The target was CMRF35-like molecule 9 isoform X2 from the saltwater crocodile, Crocodylus porosus, or possibly one domain of it.

Target sequence: MEWRPLSLLLWLAFCISGLQAQEYDAVESREEGETLSVQCPYNQQQYREAVKVWYQLRGGTYYQLASTQYTPLGGYQKEASLERTTIQDDNSKGTVTITIKRLQLQDAGVYMCGCFGHNRTVHILKTIQLKVSRREYISYQLNGTSSFSAST

The site was a surface of strands and flanking loops, rich in aromatic and aliphatic side chains. A 68-residue minibinder laid helices over it and paired a short strand with one of the target's own.

Starting binder: MDEELYNAMTPEQRKEFEEDMRIIEEYYRERGDAEALKKNKQAYEDWWAVKLSAQNGGPKSIKIKKAQ

The two are predicted to dock like this:
């Protein structure tokens, strides 16, 4: 009579693992103050002059942090910067590169590069998880407790 | 022209967009290049869609798909 819910627990563990196994193309780890550089290959034939975009995912919402641009007569502009973020499109190679300088702890999160297509559709090229840790100088083991000083 | 795109603009943005489209049309008409005109107008409209989605804190009117 005691049908153990072991299979239910295994099923729940599988479901939780599946949800936590988000499909990131890469996991990047950096210390605060370092630079992140992400290369996003794309189909050059299809996206050569499509606007390239850089998003941060926050609570299911995509926030645009950078994009390539157009001007009326200059046409497609392969490079743009906003704050600490630069986006550079080498469309002779079919690769867009995003650089974030002077990383801060709050920069940790999920990011995506994409190509802006027709009908207001964005095609995601790569998804990464960024982890940012405090800068460590010295670690001492005193009575089983350690303290760190981080510089900002 | 995407009506949702146009309706999302402020009056100042519409003025800027319309002037830029006029500049594009005049340039390519002067050169007699109808193919380039069509291509550049569409590209400029697409870029405005990106520009406007950024001002609203996300791609609320943008569809997300995985690239192939």
């Amino acid at each position: 009579m005691e049908w153990r819910p072991l299979s239910l627990l295994l099923w729940l563990a599988f479901c939780i693992s599946g949800l936590q196994a988000q499909e990131y193309d890469a996991v990047e780890s950096r210390e605060e103050g370092e630079t992140l550089s992400v290369q996003c290959p794309y189909n050059q034939q299809q996206y050569r002059e499509a606007v390239k975009v850089w998003y941060q995912l926050r609570g299911g919402t995509y926030y645009q942090l950078a994009s390539t641009q157009y001007t009326p007569l200059g046409g497609y502009q392969k490079e743009a910067s906003l704050e600490r973020t630069t986006i550079q499109d080498d469309n002779s190679k079919g690769t867009v590169t995003i650089t974030i300088k002077r990383l801060q702890l709050q920069d940790a999160g999920v990011y995506m590069c994409g190509c802006f297509g027709h009908n207001r559709t964005v095609h995601i090229l790569k998804t990464i998880q960024l982890k940012v840790s405090r800068r460590e100088y010295i670690s001492y083991q005193l009575n089983g407790t350690s303290s760190f000083s981080a510089s900002t | 022209m995407d009506e949702e795109l146009y309706n999302a603009m402020t009056p100042e943005q519409r003025k800027e967009f319309e002037e830029d489209m006029r500049i594009i049309e005049e340039y390519y008409r002067e050169r007699g290049d109808a193919e380039a005109l069509k291509k550049n107008k569409q590209a400029y409209e697409d870029w405005w869609a990106v520009k406007l989605s950024a001002q609203n804190g996300g791609p609320k009117s943008i569809k997300i798909k995985k690239a192939q």

Every statement about binding here rests on a prediction, with structures and outcomes alike computed rather than measured. Each variant was made from the best design up to that point, called the template.

## Variant 1: positions 2 and 39

The binder received asparagine in place of Asp2, which formed a salt bridge with target Arg120, and arginine in place of Lys39, which grazed target Glu49. Predicted stability was essentially unchanged, and the template stayed. Neither new residue held a steady contact, suggesting that this salt bridge was dispensable.

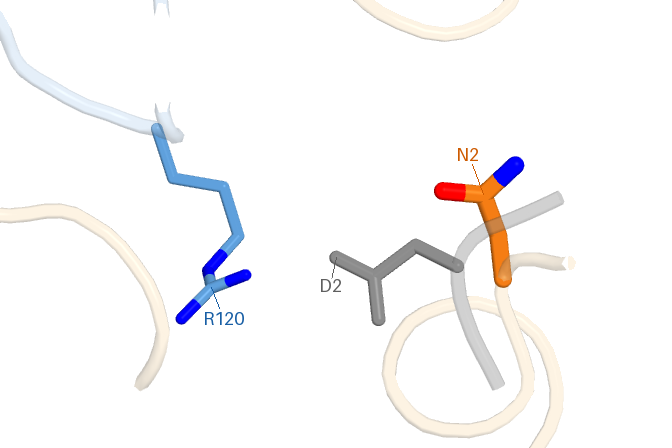
Asparagine (new, orange) in place of Asp2 (old, gray), with target Arg120 (blue). Only one of the repeated predictions is pictured each time, with dashes for its possible hydrogen bonds; the description keeps to bonds found in a majority of the models.

## Variant 2: positions 49 and 50

The third helix took aspartate in place of Ala49 and glutamine in place of Val50. Both old residues touched target Phe116, and the valine also met Val51. The complex was predicted to be about as stable as before, so neither was kept. Asp49 formed a salt bridge with target Arg120 while binder Asp2 lost its own, perhaps an even trade. Gln50 merely retained the valine's partners.

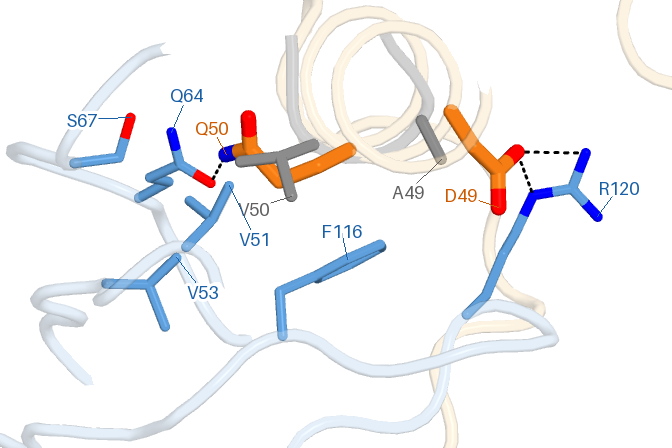
Aspartate in place of Ala49 and glutamine in place of Val50, with target Val51, Phe116 and Arg120.

## Variant 3: positions 46 and 67

Isoleucine went in place of Asp46, which brushed target Phe116, and leucine in place of Ala67, which touched target His123 and Leu125 and shared a backbone hydrogen bond with Ile124. The predicted effect was neutral, leaving the template as it was. Ile46 only skimmed target His118 and Leu67 had no lasting partner, so the contacts at the binder's tip may have contributed little.

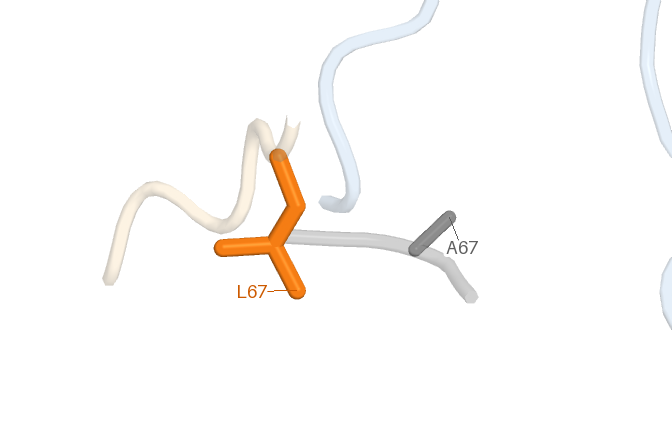
Leucine in place of Ala67, with the old binder laid onto the new pose.

## Variant 4: positions 49 and 50

This variant had isoleucine in place of Ala49 and tyrosine in place of Val50, replacing small side chains over the target's Val51 and Phe116 patch. The pair was predicted to stabilize the complex and entered the template. Ile49 leaned on target Arg120. Tyr50 kept the valine's contacts, reached target Val53 and Tyr55, and hydrogen-bonded to Gln64. The ring probably covered surface that neither valine nor glutamine could, though the isoleucine may have shared the credit.

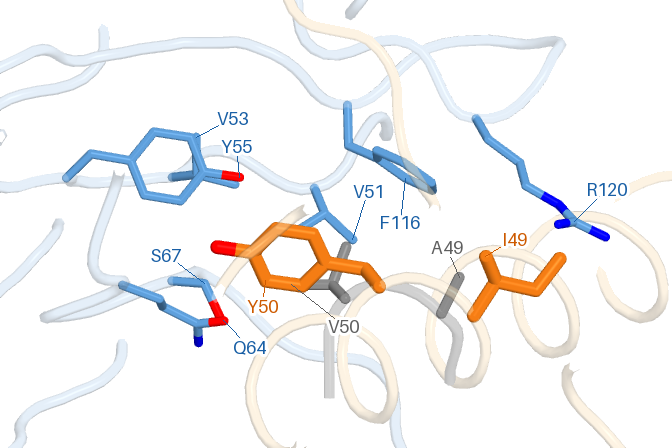
Isoleucine in place of Ala49 and tyrosine in place of Val50, with target Val53, Tyr55, Gln64 and Arg120.

## Variant 5: positions 44 and 64

Valine stood in place of Tyr44, which lay along target Tyr70, Thr71 and Pro72, and leucine in place of Ile64, which touched target Tyr62 and Ile124. Together they were predicted to destabilize the complex and were dropped. Val44 reached only target Tyr70, while Leu64 exchanged target Ile124 for Val122. Reduced loop coverage was a plausible cost, despite a new hydrogen bond from binder Asn40 to target Tyr70.

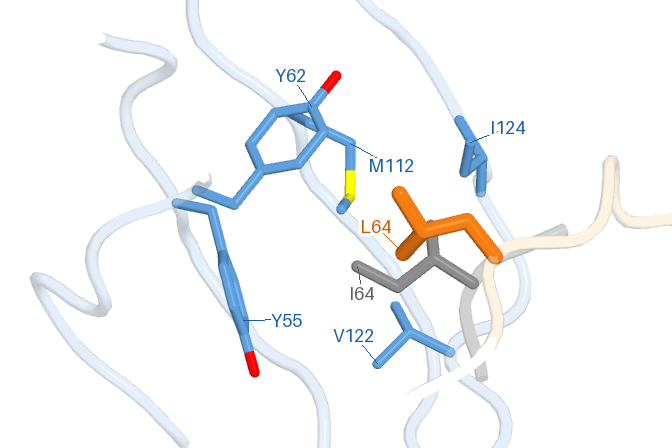
Leucine in place of Ile64, with target Tyr62, Val122 and Ile124.

## Variant 6: positions 47 and 64

The changes were tyrosine in place of Trp47, which rested on target Val51, Gln69 and Tyr70, and phenylalanine in place of Ile64, next to target Tyr62 and Ile124. They were predicted to stabilize the complex greatly, and both were carried forward. Tyr47 preserved the packing but lost tryptophan's hydrogen bond to the target Tyr70 backbone. Phe64 settled among target Tyr55, Tyr62, Met112 and Val122, so better filling of this hydrophobic pocket seemed the likelier source of the gain.

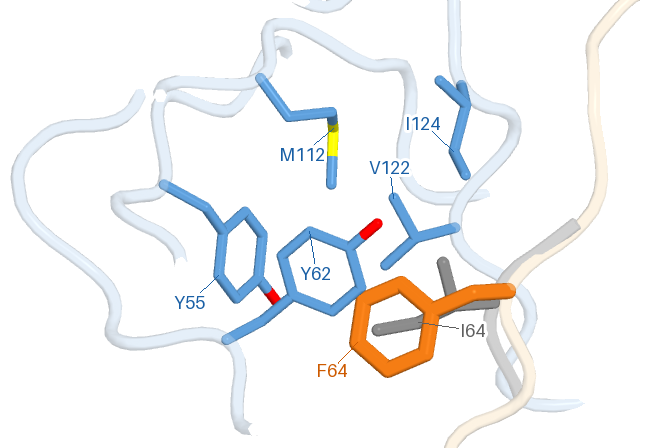
Phenylalanine in place of Ile64, with target Tyr55, Tyr62, Met112 and Val122.

## Variant 7: positions 64 and 65

The binder strand took leucine in place of Phe64, the pocket residue, and arginine in place of Lys65, which touched target Thr121 and paired through its backbone with Val122 and Ile124. A large destabilization was predicted, and the template stood. Arg65 reproduced the lysine's contacts, whereas Leu64 no longer reached target Tyr55 or Met112, pointing to an underfilled pocket.

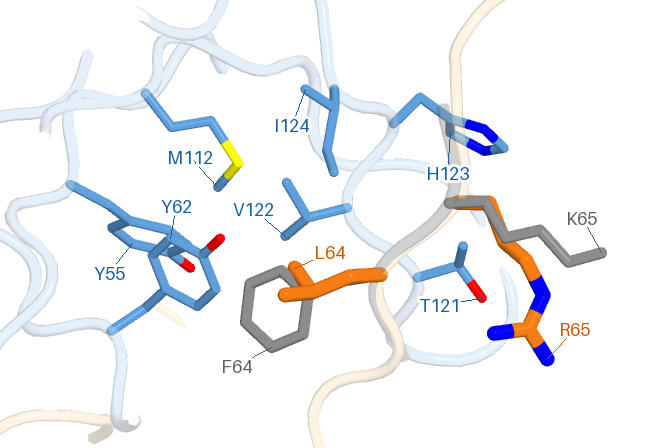
Leucine in place of Phe64 and arginine in place of Lys65, with target Tyr55, Tyr62, Met112 and Thr121.

## Variant 8: positions 50 and 51

Glycine was put in place of Tyr50, which spanned target Val51, Val53, Tyr55, Gln64, Ser67 and Phe116, and tyrosine in place of Lys51, which just reached target Gln64. The combination was predicted to destabilize the complex severely and was discarded. The binder could not be placed reliably, so no new contacts could be read. Glycine presumably removed a broad packing surface and may have loosened the helix.

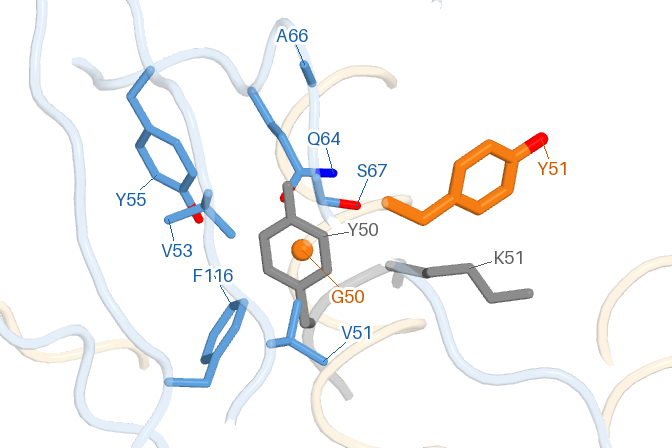
Glycine in place of Tyr50 and tyrosine in place of Lys51, with target Val53, Tyr55, Gln64 and Phe116.

## Variant 9: positions 64 and 66

Here tyrosine came in place of Phe64, in the pocket by target Met112, and isoleucine in place of Lys66, which grazed target Ile124. Predicted to destabilize the complex, they were not adopted. Tyr64 hydrogen-bonded to target Tyr62 and touched Ile124 but gave up the earlier packing, while Ile66 found no steady partner. Backbone bonds to target Arg120 and Val122 also disappeared. The hydroxyl may have suited the pocket poorly and displaced the strand.

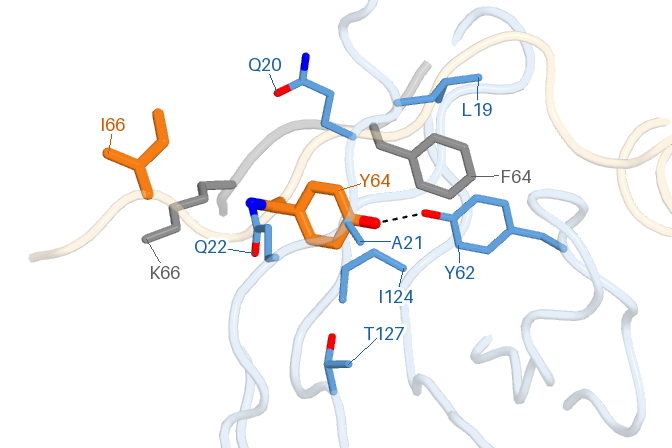
Tyrosine in place of Phe64 and isoleucine in place of Lys66, with target Tyr62 and Ile124 and the old binder overlaid on the new pose.

## Variant 10: positions 49 and 64

Glutamate in place of Ile49, which lay against target Phe116 and Arg120, accompanied leucine in place of Phe64 in the pocket. The prediction was a much less stable complex, so the template was retained. Glu49 added hydrogen bonds to the backbone of target Asn119 and Arg120, but Leu64 again missed target Tyr55 and Met112. The polar gains apparently could not make up for the ring.

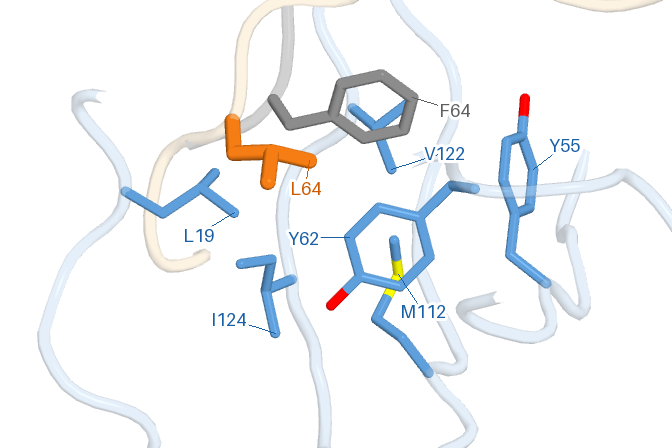
Leucine in place of Phe64, with target Tyr55, Tyr62, Met112 and Ile124.

## Variant 11: positions 47 and 59

Phenylalanine went both in place of binder Tyr47, on target Val51, Gln69 and Tyr70, and in place of Pro59, which brushed target Arg120. This was predicted to stabilize the complex, and the variant became the template. Phe47 kept the same partners and Phe59 rested against target Arg120, although binder Tyr50 lost its contact with target Val51 and its side-chain hydrogen bond to Gln64. Covering the arginine, shedding an unneeded hydroxyl, or both could explain the gain.

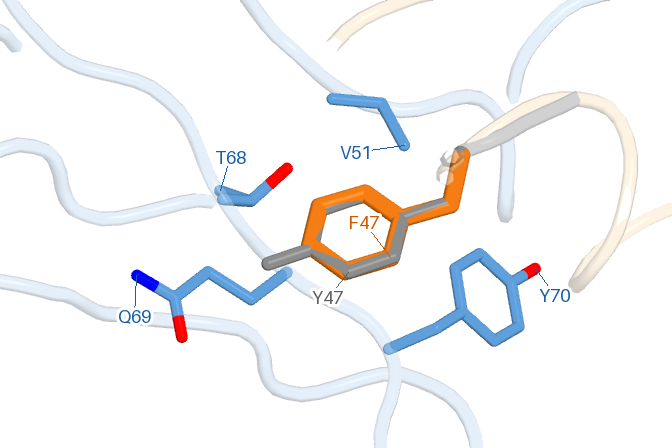
Phenylalanine in place of binder Tyr47, with target Val51, Gln69 and Tyr70.

## Variant 12: positions 4 and 65

The binder carried glutamine in place of Glu4, a salt-bridge partner of target Arg120, and proline in place of Lys65, whose backbone paired with target Val122 and Ile124. These changes were predicted to destabilize the complex sharply and were set aside. The pose shifted, the salt bridge vanished, and Pro65 touched target Ile124 without either backbone bond. Proline lacks an amide hydrogen, so broken strand pairing was a likely contributor.

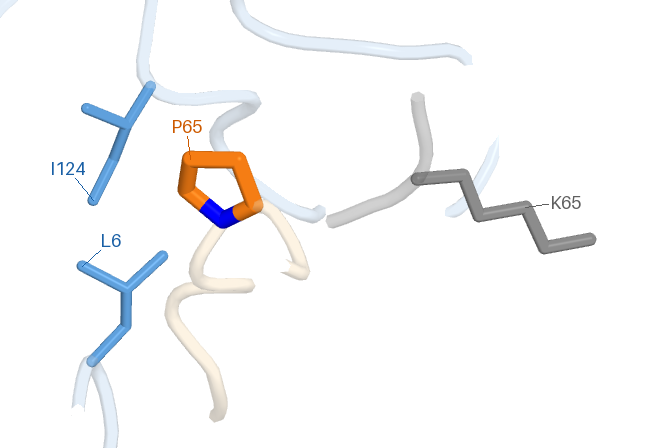
Proline in place of Lys65, with target Leu6 and Ile124 and the old binder superposed on the new pose.

## Variant 13: positions 20 and 61

Glutamate was tried in place of Asp20, which sat against target Pro72, with lysine in place of Ser61, which skimmed target Arg120. Destabilization was predicted, and neither was kept. Glu20 still met the proline, and Lys61 made no persistent contact. The contacts did not explain the loss, though repulsion between the lysine and the arginine was conceivable.

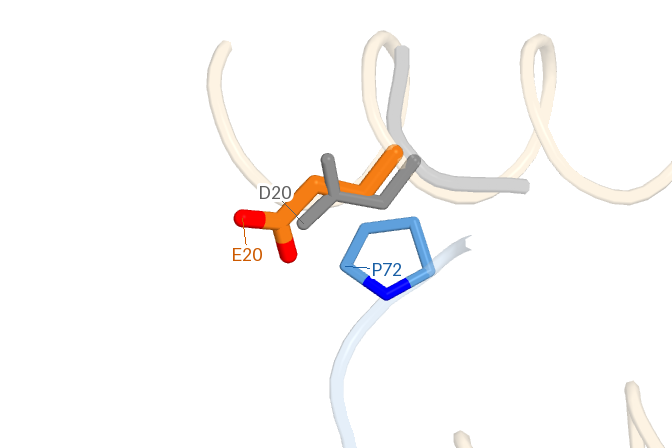
Glutamate in place of Asp20, with target Pro72.

## Variant 14: positions 50 and 54

This variant put phenylalanine in place of Tyr50, on target Val53, Tyr55, Gln64, Ser67 and Phe116, and arginine in place of Ala54, also on target Gln64. It was predicted to destabilize the complex strongly and went no further. Phe50 gained target Val51 but lost Tyr55 and the backbone hydrogen bond to Gln64. Arg54 held no contact, and binder Ser53 lost its bond to the same glutamine. Either the missing hydroxyl or the bulky arginine could have unsettled this patch.

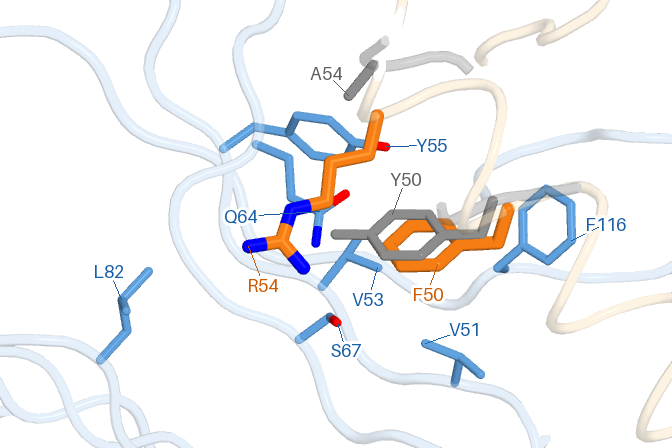
Phenylalanine in place of Tyr50 and arginine in place of Ala54, with target Val53, Tyr55 and Gln64.

## Variant 15: positions 49 and 63

Leucine appeared in place of Ile49, against target Phe116 and Arg120, and in place of Lys63, which touched target Thr121 and paired with the backbone of Arg120 and Val122. The complex was predicted to be far less stable, so the template remained. Both leucines kept their predecessors' contacts, leaving no evident cause. Isoleucine's shape or lysine's charge may have mattered.

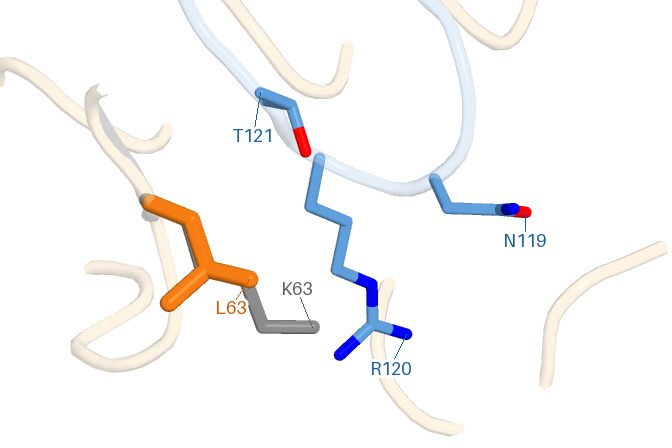
Leucine in place of Lys63, with target Asn119, Arg120 and Thr121.

## Variant 16: positions 24 and 42

Glutamate in place of Ile24, which touched target Pro72, was paired with arginine in place of Gln42, which touched target His118. The two were predicted to destabilize the complex markedly and were not retained. Glu24 stayed on the proline and Arg42 hydrogen-bonded to the histidine, but binder Ile23 lost target Pro72, and binder Tyr50 lost target Tyr55 and its backbone bond to Gln64. A charge in a nonpolar contact may have disturbed the seating of the helices.

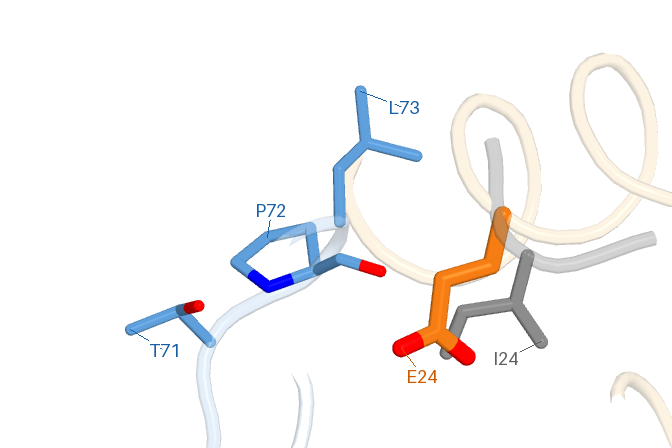
Glutamate in place of Ile24, with target Thr71, Pro72 and Leu73.

## What the predictions favored

The best design was variant 11, predicted to form a far more stable complex than the starting binder. It differed by Phe47, Ile49, Tyr50, Phe59 and Phe64.

Final binder: MDEELYNAMTPEQRKEFEEDMRIIEEYYRERGDAEALKKNKQAYEDFWIYKLSAQNGGFKSIKFKKAQ

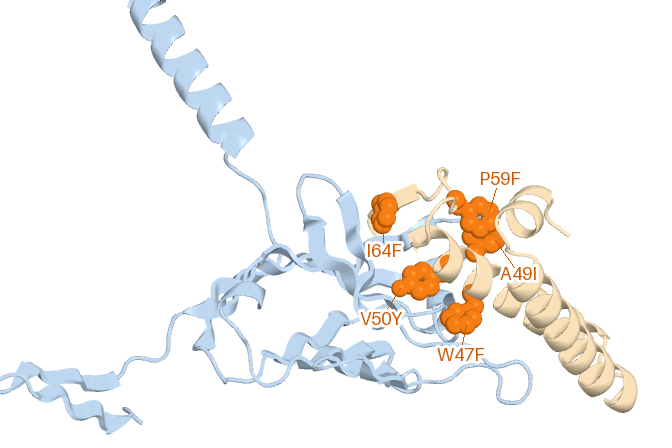
The final complex, with the target pale blue, the binder pale orange and side chains that differ from the start as orange spheres.

Because changes came in pairs, single-residue preferences remained inferences. The predictions chiefly favored two aromatic anchors on the binder: phenylalanine at 64, among target Tyr55, Tyr62, Met112 and Val122, and tyrosine at 50, across target Val53, Tyr55, Gln64 and Phe116. Around them they favored aromatic rings at binder positions 44 and 47 and a nonpolar side chain at 24 against the target loop bearing Tyr70 and Pro72. Isoleucine at 49 and phenylalanine at 59 suited target Arg120, while the binder kept a small residue at 54 and a paired strand with lysines at 63 and 65.

The predictions argued against leucine or tyrosine at binder position 64, trimming the side chains at 44 or 50, proline in the strand, and charge at 24 or 54. Added polar contacts did not appear to compensate for lost aromatic packing or backbone pairing.